The target is the ribonuclease P protein component from Buchnera aphidicola.

Target sequence: MIFENSNSLVKNTFSLQKKKKIINLVEFDYVFQQPKIVKNLYFTLFSRKNFLNYSRLGILVNKKNIKYAYCRNYIKRIIKEKFRIYQHQLLFLDFIIVVKKIIVFKKKKFIKNLEELWFFSYNFLLD

Starting minibinder sequence: NKEELEEELDELGDEFFDLIEIFVELYEAKEEAGSSSRGARLAREIQKVYNEMRKVFQRIVEVYEKLNQ

A model of the two together, with the target as the first chain:
Amino acid sequence: MIFENSNSLVKNTFSLQKKKKIINLVEFDYVFQQPKIVKNLYFTLFSRKNFLNYSRLGILVNKKNIKYAYCRNYIKRIIKEKFRIYQHQLLFLDFIIVVKKIIVFKKKKFIKNLEELWFFSYNFLLD
Amino acid sequence: NKEELEEELDELGDEFFDLIEIFVELYEAKEEAGSSSRGARLAREIQKVYNEMRKVFQRIVEVYEKLNQ
Repeated sequence: MIFENSNSLVKNTFSLQKKKKIINLVEFDYVFQQPKIVKNLYFTLFSRKNFLNYSRLGILVNKKNIKYAYCRNYIKRIIKEKFRIYQHQLLFLDFIIVVKKIIVFKKKKFIKNLEELWFFSYNFLLD
Repeated sequence: NKEELEEELDELGDEFFDLIEIFVELYEAKEEAGSSSRGARLAREIQKVYNEMRKVFQRIVEVYEKLNQ
């Protein structure tokens, strides 16, 4: 059974289990009560250590920053795919990724900025 | 109706992102202020902004669920 995060509407994420998605107010509250905040060109990342044996992900992208729905869906898909690839290196973290306004989209630069966030998160875990 | 809900969702999303920017700015300012009286005031402002973020987020989830029924 494939489950979707209610905030993402991505139906092809069958390898990302529902329990690894931030889908309600309680899970949202947990991160924002005591977040570690990291920013770069494309993202603001809010993260917090959890006591689970897996990581959870929320993705926030609005129309003001990314005008077209197909662009927003594409961006969500890239972020979810990279999270899925790296999830076993990011255990015990909850993430909320906020996508900033992107004037010129270049996939390689976008992915590099996203991977930069994972590297910072990995160091946060080592503290 | 559906169109009204979609318009509300767009407005809520924009409000939520504005609140996020305020939250980050306050959080960074609080880190600079430390444990001073200014830091204490910023902590209270952060709490107020966070409470608004919670209200907006909860409504976003409600509207989203209605649109997908």

All structures and binding outcomes described here are computed, not measured.

## Mutant 1

From what the model says, F to L at position 23, in the binder's first helix, likely diminishes binding. Phenylalanine lies against target F32, P35 and F46, whereas leucine reaches only F32, suggesting that this patch needs the broader ring. The starting design remains the incumbent.

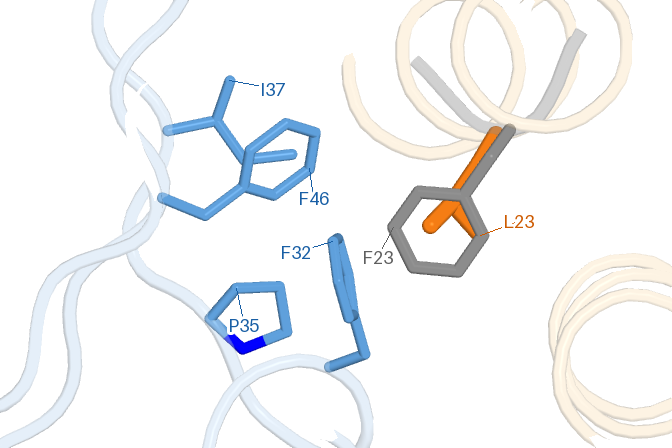
F to L at position 23 near target F32, P35 and F46, with the old side chain gray, the new one orange and target residues blue. In every panel, a dashed line is a polar contact in that particular model; the text counts only contacts that most of the models share.

## Mutant 2

With I to F at position 20, Y to G at 27, R to N at 54 and Y to S at 64, the binder appears to bind far less tightly in the model. No reliable complex emerges. Glycine, a poor helix former, removes a ring that met target P35 and I37, and phenylalanine may crowd target F46 and V98, but neither effect is isolated.

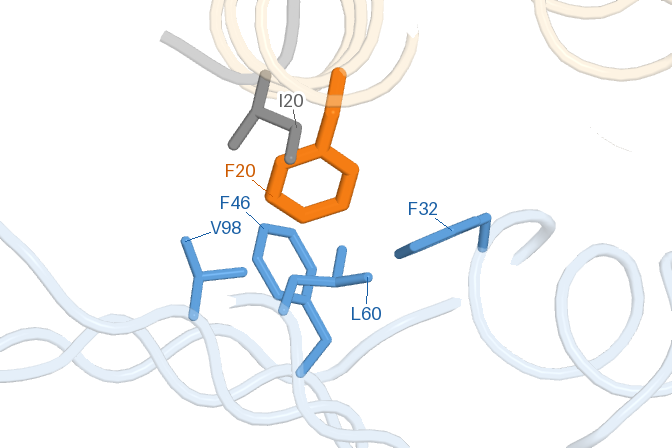
I to F at position 20 near target F46 and V98.

## Mutant 3

The predicted result for Y to H at position 27, in the first helix, is an improvement. The smaller ring keeps target I37 and releases P35, while the backbone of binder G13 gains a hydrogen bond to target N62. Histidine may let the helix seat better. This mutant becomes the incumbent.

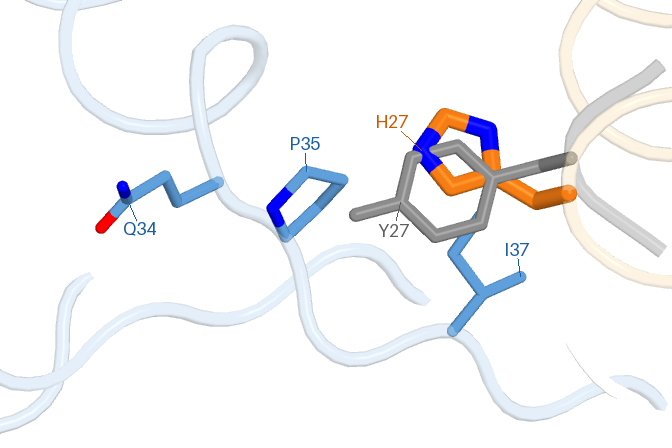
Y to H at position 27 near target P35 and I37.

## Mutant 4

As for D to N at position 10, D to E at 14, V to Q at 24 and E to A at 28, the modelled binder holds the target far more loosely. These first-helix changes remove salt bridges to target K63 and K39 and the contact with K64. Binder Q24 trades packing against target I37, K39 and F46 for a hydrogen bond to T44, probably a poor exchange on a largely nonpolar surface.

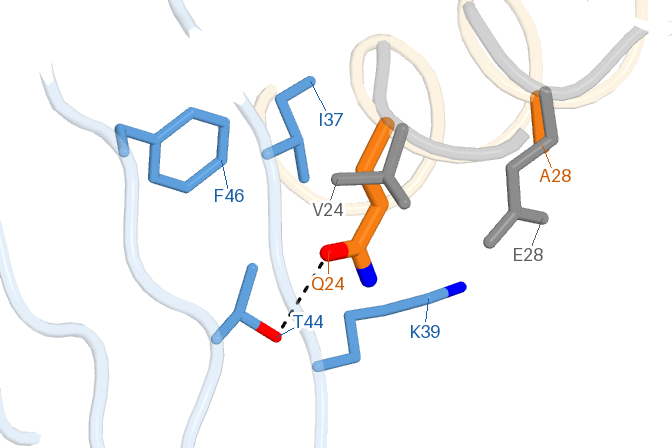
V to Q at position 24 and E to A at 28 near target I37, K39, T44 and F46.

## Mutant 5

Once L to F at position 9, F to M at 57, V to A at 61 and Y to S at 64 are introduced, binding is expected to increase. In the second helix, M57 meets target F32 in place of L25 and F28, and A61 now rests on target L25. Binder F9 grazes target M1, S64 stays clear of the target, and F16 gains target F32. Less bulk may let the second helix fit more closely, though no single change can be credited. All four enter the incumbent.

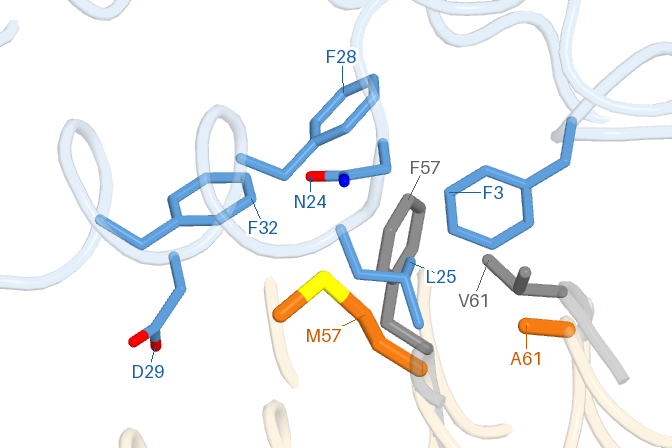
F to M at position 57 and V to A at 61 near target L25, F28 and F32.

## Mutant 6

Against the incumbent, E to R at position 15, F to L at 16, A to V at 61 and E to D at 65 are computed to be equivalent. Binder L16 only brushes target F28 and L60, where phenylalanine pressed against F32 and L60. Binder V61 loses target L25, and R15 touches nothing steadily. New salt bridges, from binder D65 and D18 to target K21 and K64 respectively, may compensate. The incumbent stands.

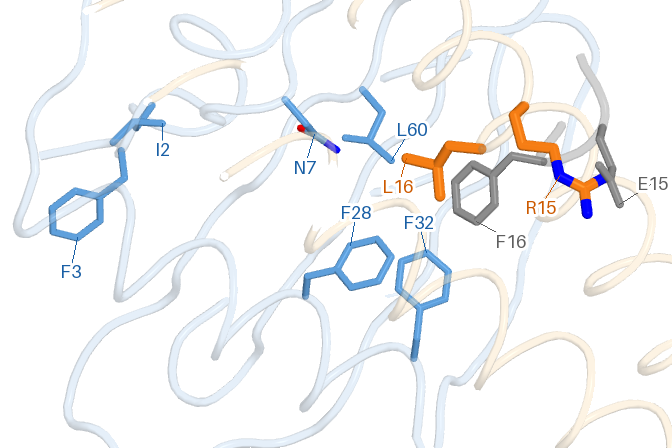
F to L at position 16 and E to R at 15, with target F28, F32 and L60.

## Mutant 7

According to the model, D to N at position 14 likely has no effect on binding. Both side chains lie against target K64 from the first helix, so the negative charge seems dispensable. The change is not kept.

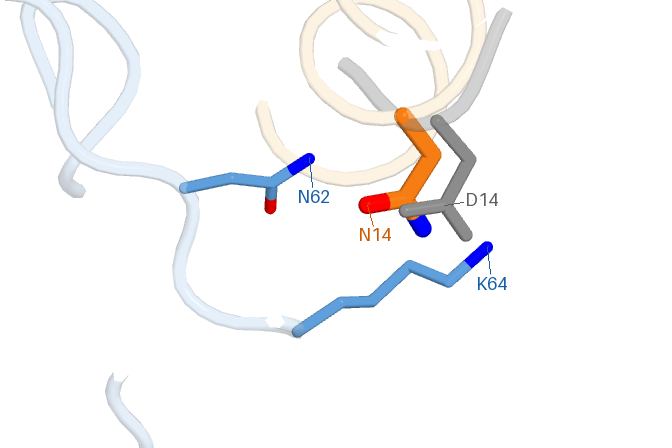
D to N at position 14 near target N62 and K64.

## Mutant 8

With E to D at position 65, the modelled binder appears to bind just as tightly. Late in the second helix, glutamate has no lasting partner and aspartate only skims target K21, apparently too little to matter. Glutamate stays.

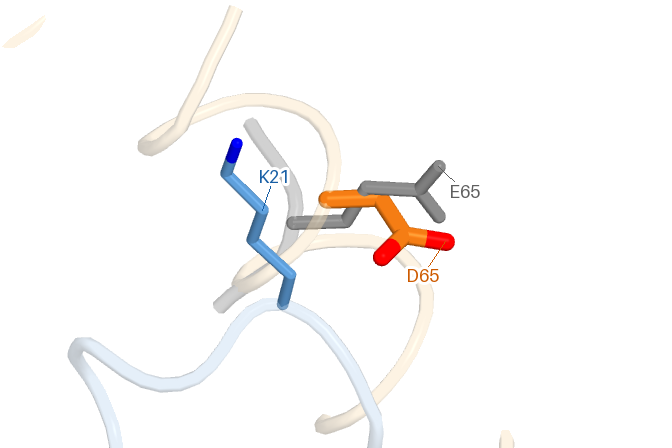
E to D at position 65 near target K21.

## Mutant 9

In prediction, R to K at position 54 amounts to a neutral change. From the second helix, lysine still touches target D29 but lacks arginine's salt bridge, which therefore seems to contribute little. Arginine stays.

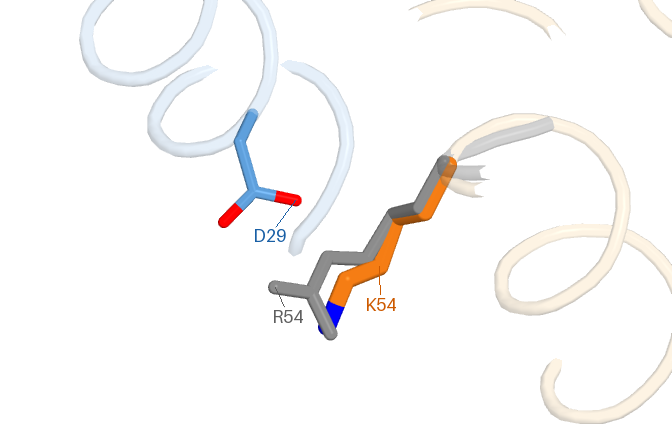
R to K at position 54 near target D29.

## Mutant 10

Regarding F to Y at position 17, I to L at 20, H to F at 27 and M to L at 53, the prediction is looser binding. Binder Y17 keeps target L60 and N62 but loses V61 and V98, perhaps because its hydroxyl suits this nonpolar site poorly. Binder L53 loses target F32. Although L20 adds target F32 and V98, and F27 preserves the contacts of histidine, the set falls short.

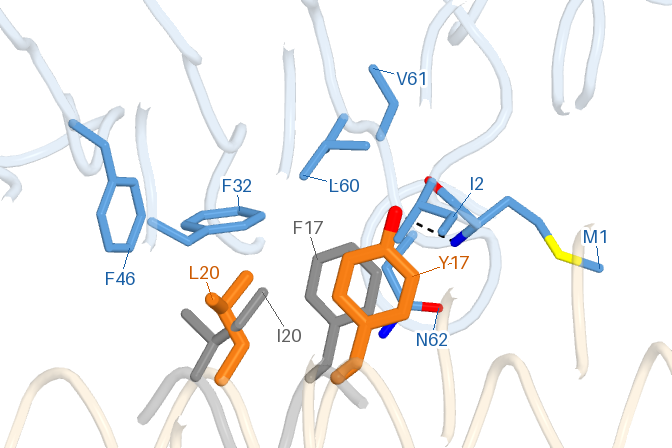
F to Y at position 17 and I to L at 20 near target F46, L60, V61 and N62.

## Mutant 11

Once F to L at position 9, F to L at 23, E to N at 28 and M to H at 53 are combined, binding is expected to drop sharply. The model cannot place the binder with confidence. Leucine at 23 is already unfavorable alone; losing the charge paired with target K39 and putting a polar ring beside target F32 may compound it.

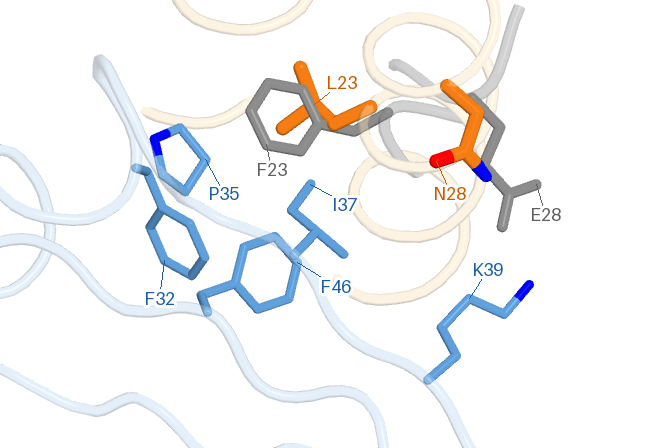
F to L at position 23 and E to N at 28 near target F32, P35, K39 and F46.

## Mutant 12

Relative to the incumbent, F to W at position 16, F to N at 17, M to V at 53 and R to K at 54 are computed to be far worse. The binder moves on the target. Its W16 reaches target L25, F28 and L60, but N17 retains only a faint touch on N62, V53 loses F32 and K54 scarcely meets D29. Losing the ring at 17 plausibly removes an anchor.

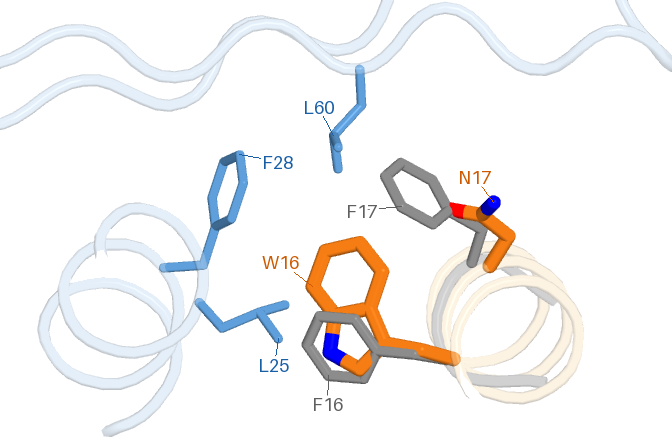
F to N at position 17 and F to W at 16 near target L25, F28 and L60, with the old binder overlaid on the new pose.

## Mutant 13

Going by the model, M to L at position 53 likely leaves binding unaffected. This second-helix residue loses target F32, which binder I20 picks up, possibly offsetting the loss. The change is thus unlikely to explain mutant 10 alone. Methionine stays.

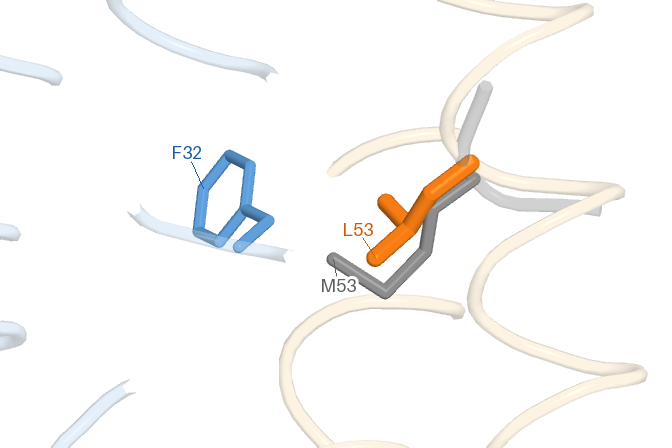
M to L at position 53 near target F32.

## Mutant 14

With D to N at position 14, E to D at 28, S to R at 37 and K to R at 55, predicted binding appears just as tight. The shorter D28 preserves the salt bridge to target K39, N14 lightly touches target N62 and K64, and neither second-helix arginine engages the target. The incumbent is unchanged.

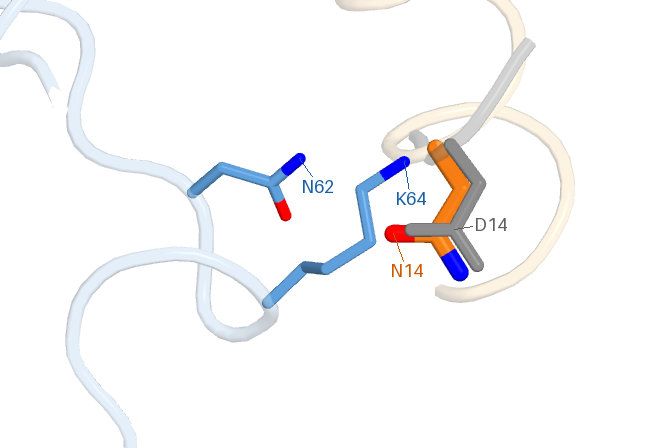
D to N at position 14 beside target N62 and K64.

## Mutant 15

The computed result for F to V at position 9, I to W at 20, I to Y at 60 and N to R at 68 is a major setback. No dependable binding arrangement is found. Binder positions 60 and 68 lack stable target contacts in the incumbent, and 9 hardly has one. Suspicion therefore falls on tryptophan crowding target F46, although disrupted packing within the binder is also possible.

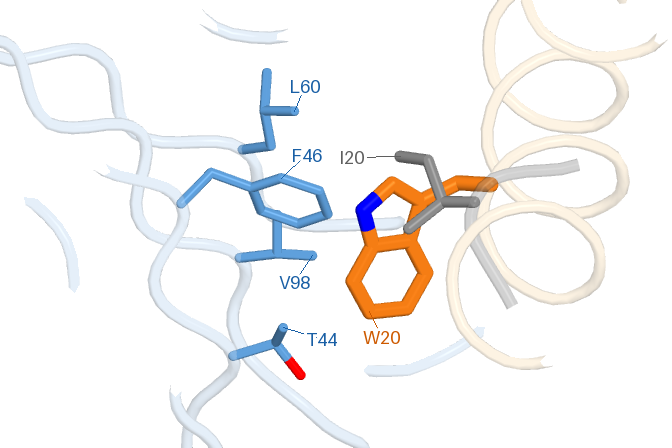
I to W at position 20 near target T44, F46 and V98.

## Mutant 16

As for A to F at position 61, the binder is predicted to bind just like the incumbent. Alanine meets only target L25, while the ring spans I23, N24, L25 and F28. The contacts do not explain why this wider coverage brings no gain. Alanine stays.

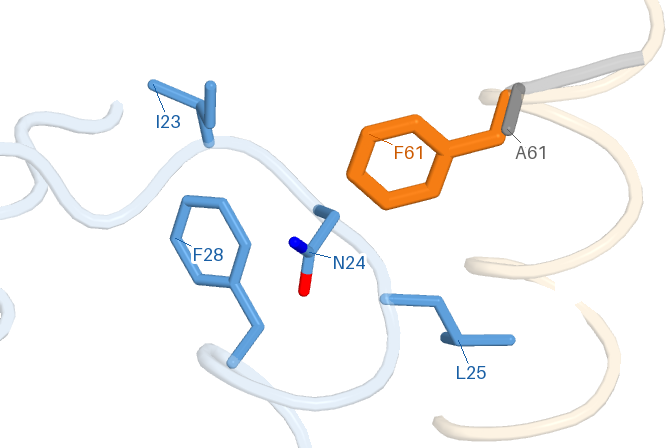
A to F at position 61 near target I23, N24, L25 and F28.

## Mutant 17

Once F to V at position 16, F to L at 17, F to V at 23 and I to R at 60 are made, binding is expected to decrease greatly. The binder settles in an altered position. Its V16 and R60 have no firm partner, L17 keeps only target N62, and V23 just grazes target F46. Removing three rings probably strips the first helix of its hydrophobic grip.

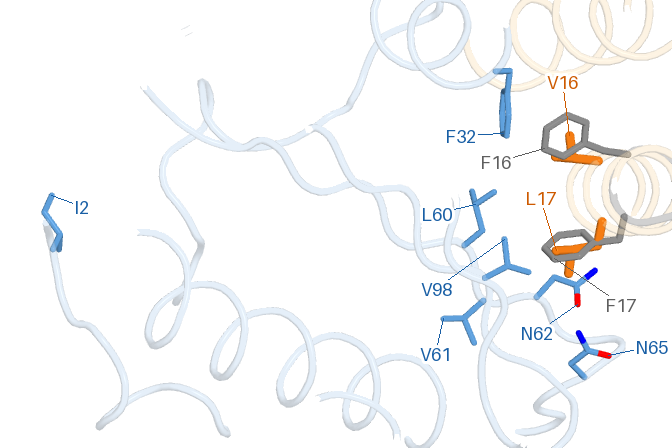
F to L at position 17 and F to V at 16 near target F32, L60, V61, N62 and V98.

## Final design

The best design is mutant 5, which also carries H27 from mutant 3. It is predicted to bind far better than the start, with a confidently modelled interface.

Final sequence: NKEELEEEFDELGDEFFDLIEIFVELHEAKEEAGSSSRGARLAREIQKVYNEMRKVMQRIAEVSEKLNQ

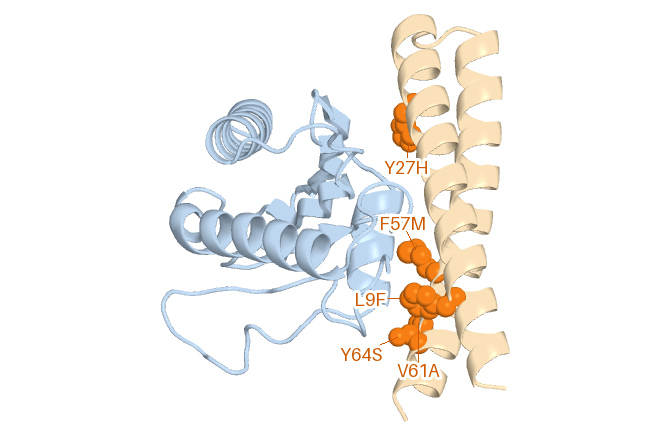
The final complex, with the target pale blue, the binder pale orange and side chains differing from the start as orange spheres.

The predictions favor a hydrophobic first helix, with binder F23 against target F32, P35 and F46, and F17 against target L60, V61, N62 and V98. Only F23 is tested alone, but every mutant replacing either fares worse. Binder F16 supports them and seems more forgiving. Modest aliphatic side chains at 20 and 24 suit target F46, histidine is preferred over tyrosine at 27 beside target I37, and an acid at 28 pairs with target K39.

On the second helix, binder Y50 meets target D29, F32 and Q33 but is never varied. The favored combination puts M57 by target F32 and A61 by target L25, while binder positions 14, 53, 54, 61 and 65 tolerate the single changes tried. The predictions argue against shrinking the ring at 23 and, on evidence from combined changes, against small or polar replacements at 17, aromatic bulk at 20, and polarity at 24 together with loss of the acid at 28.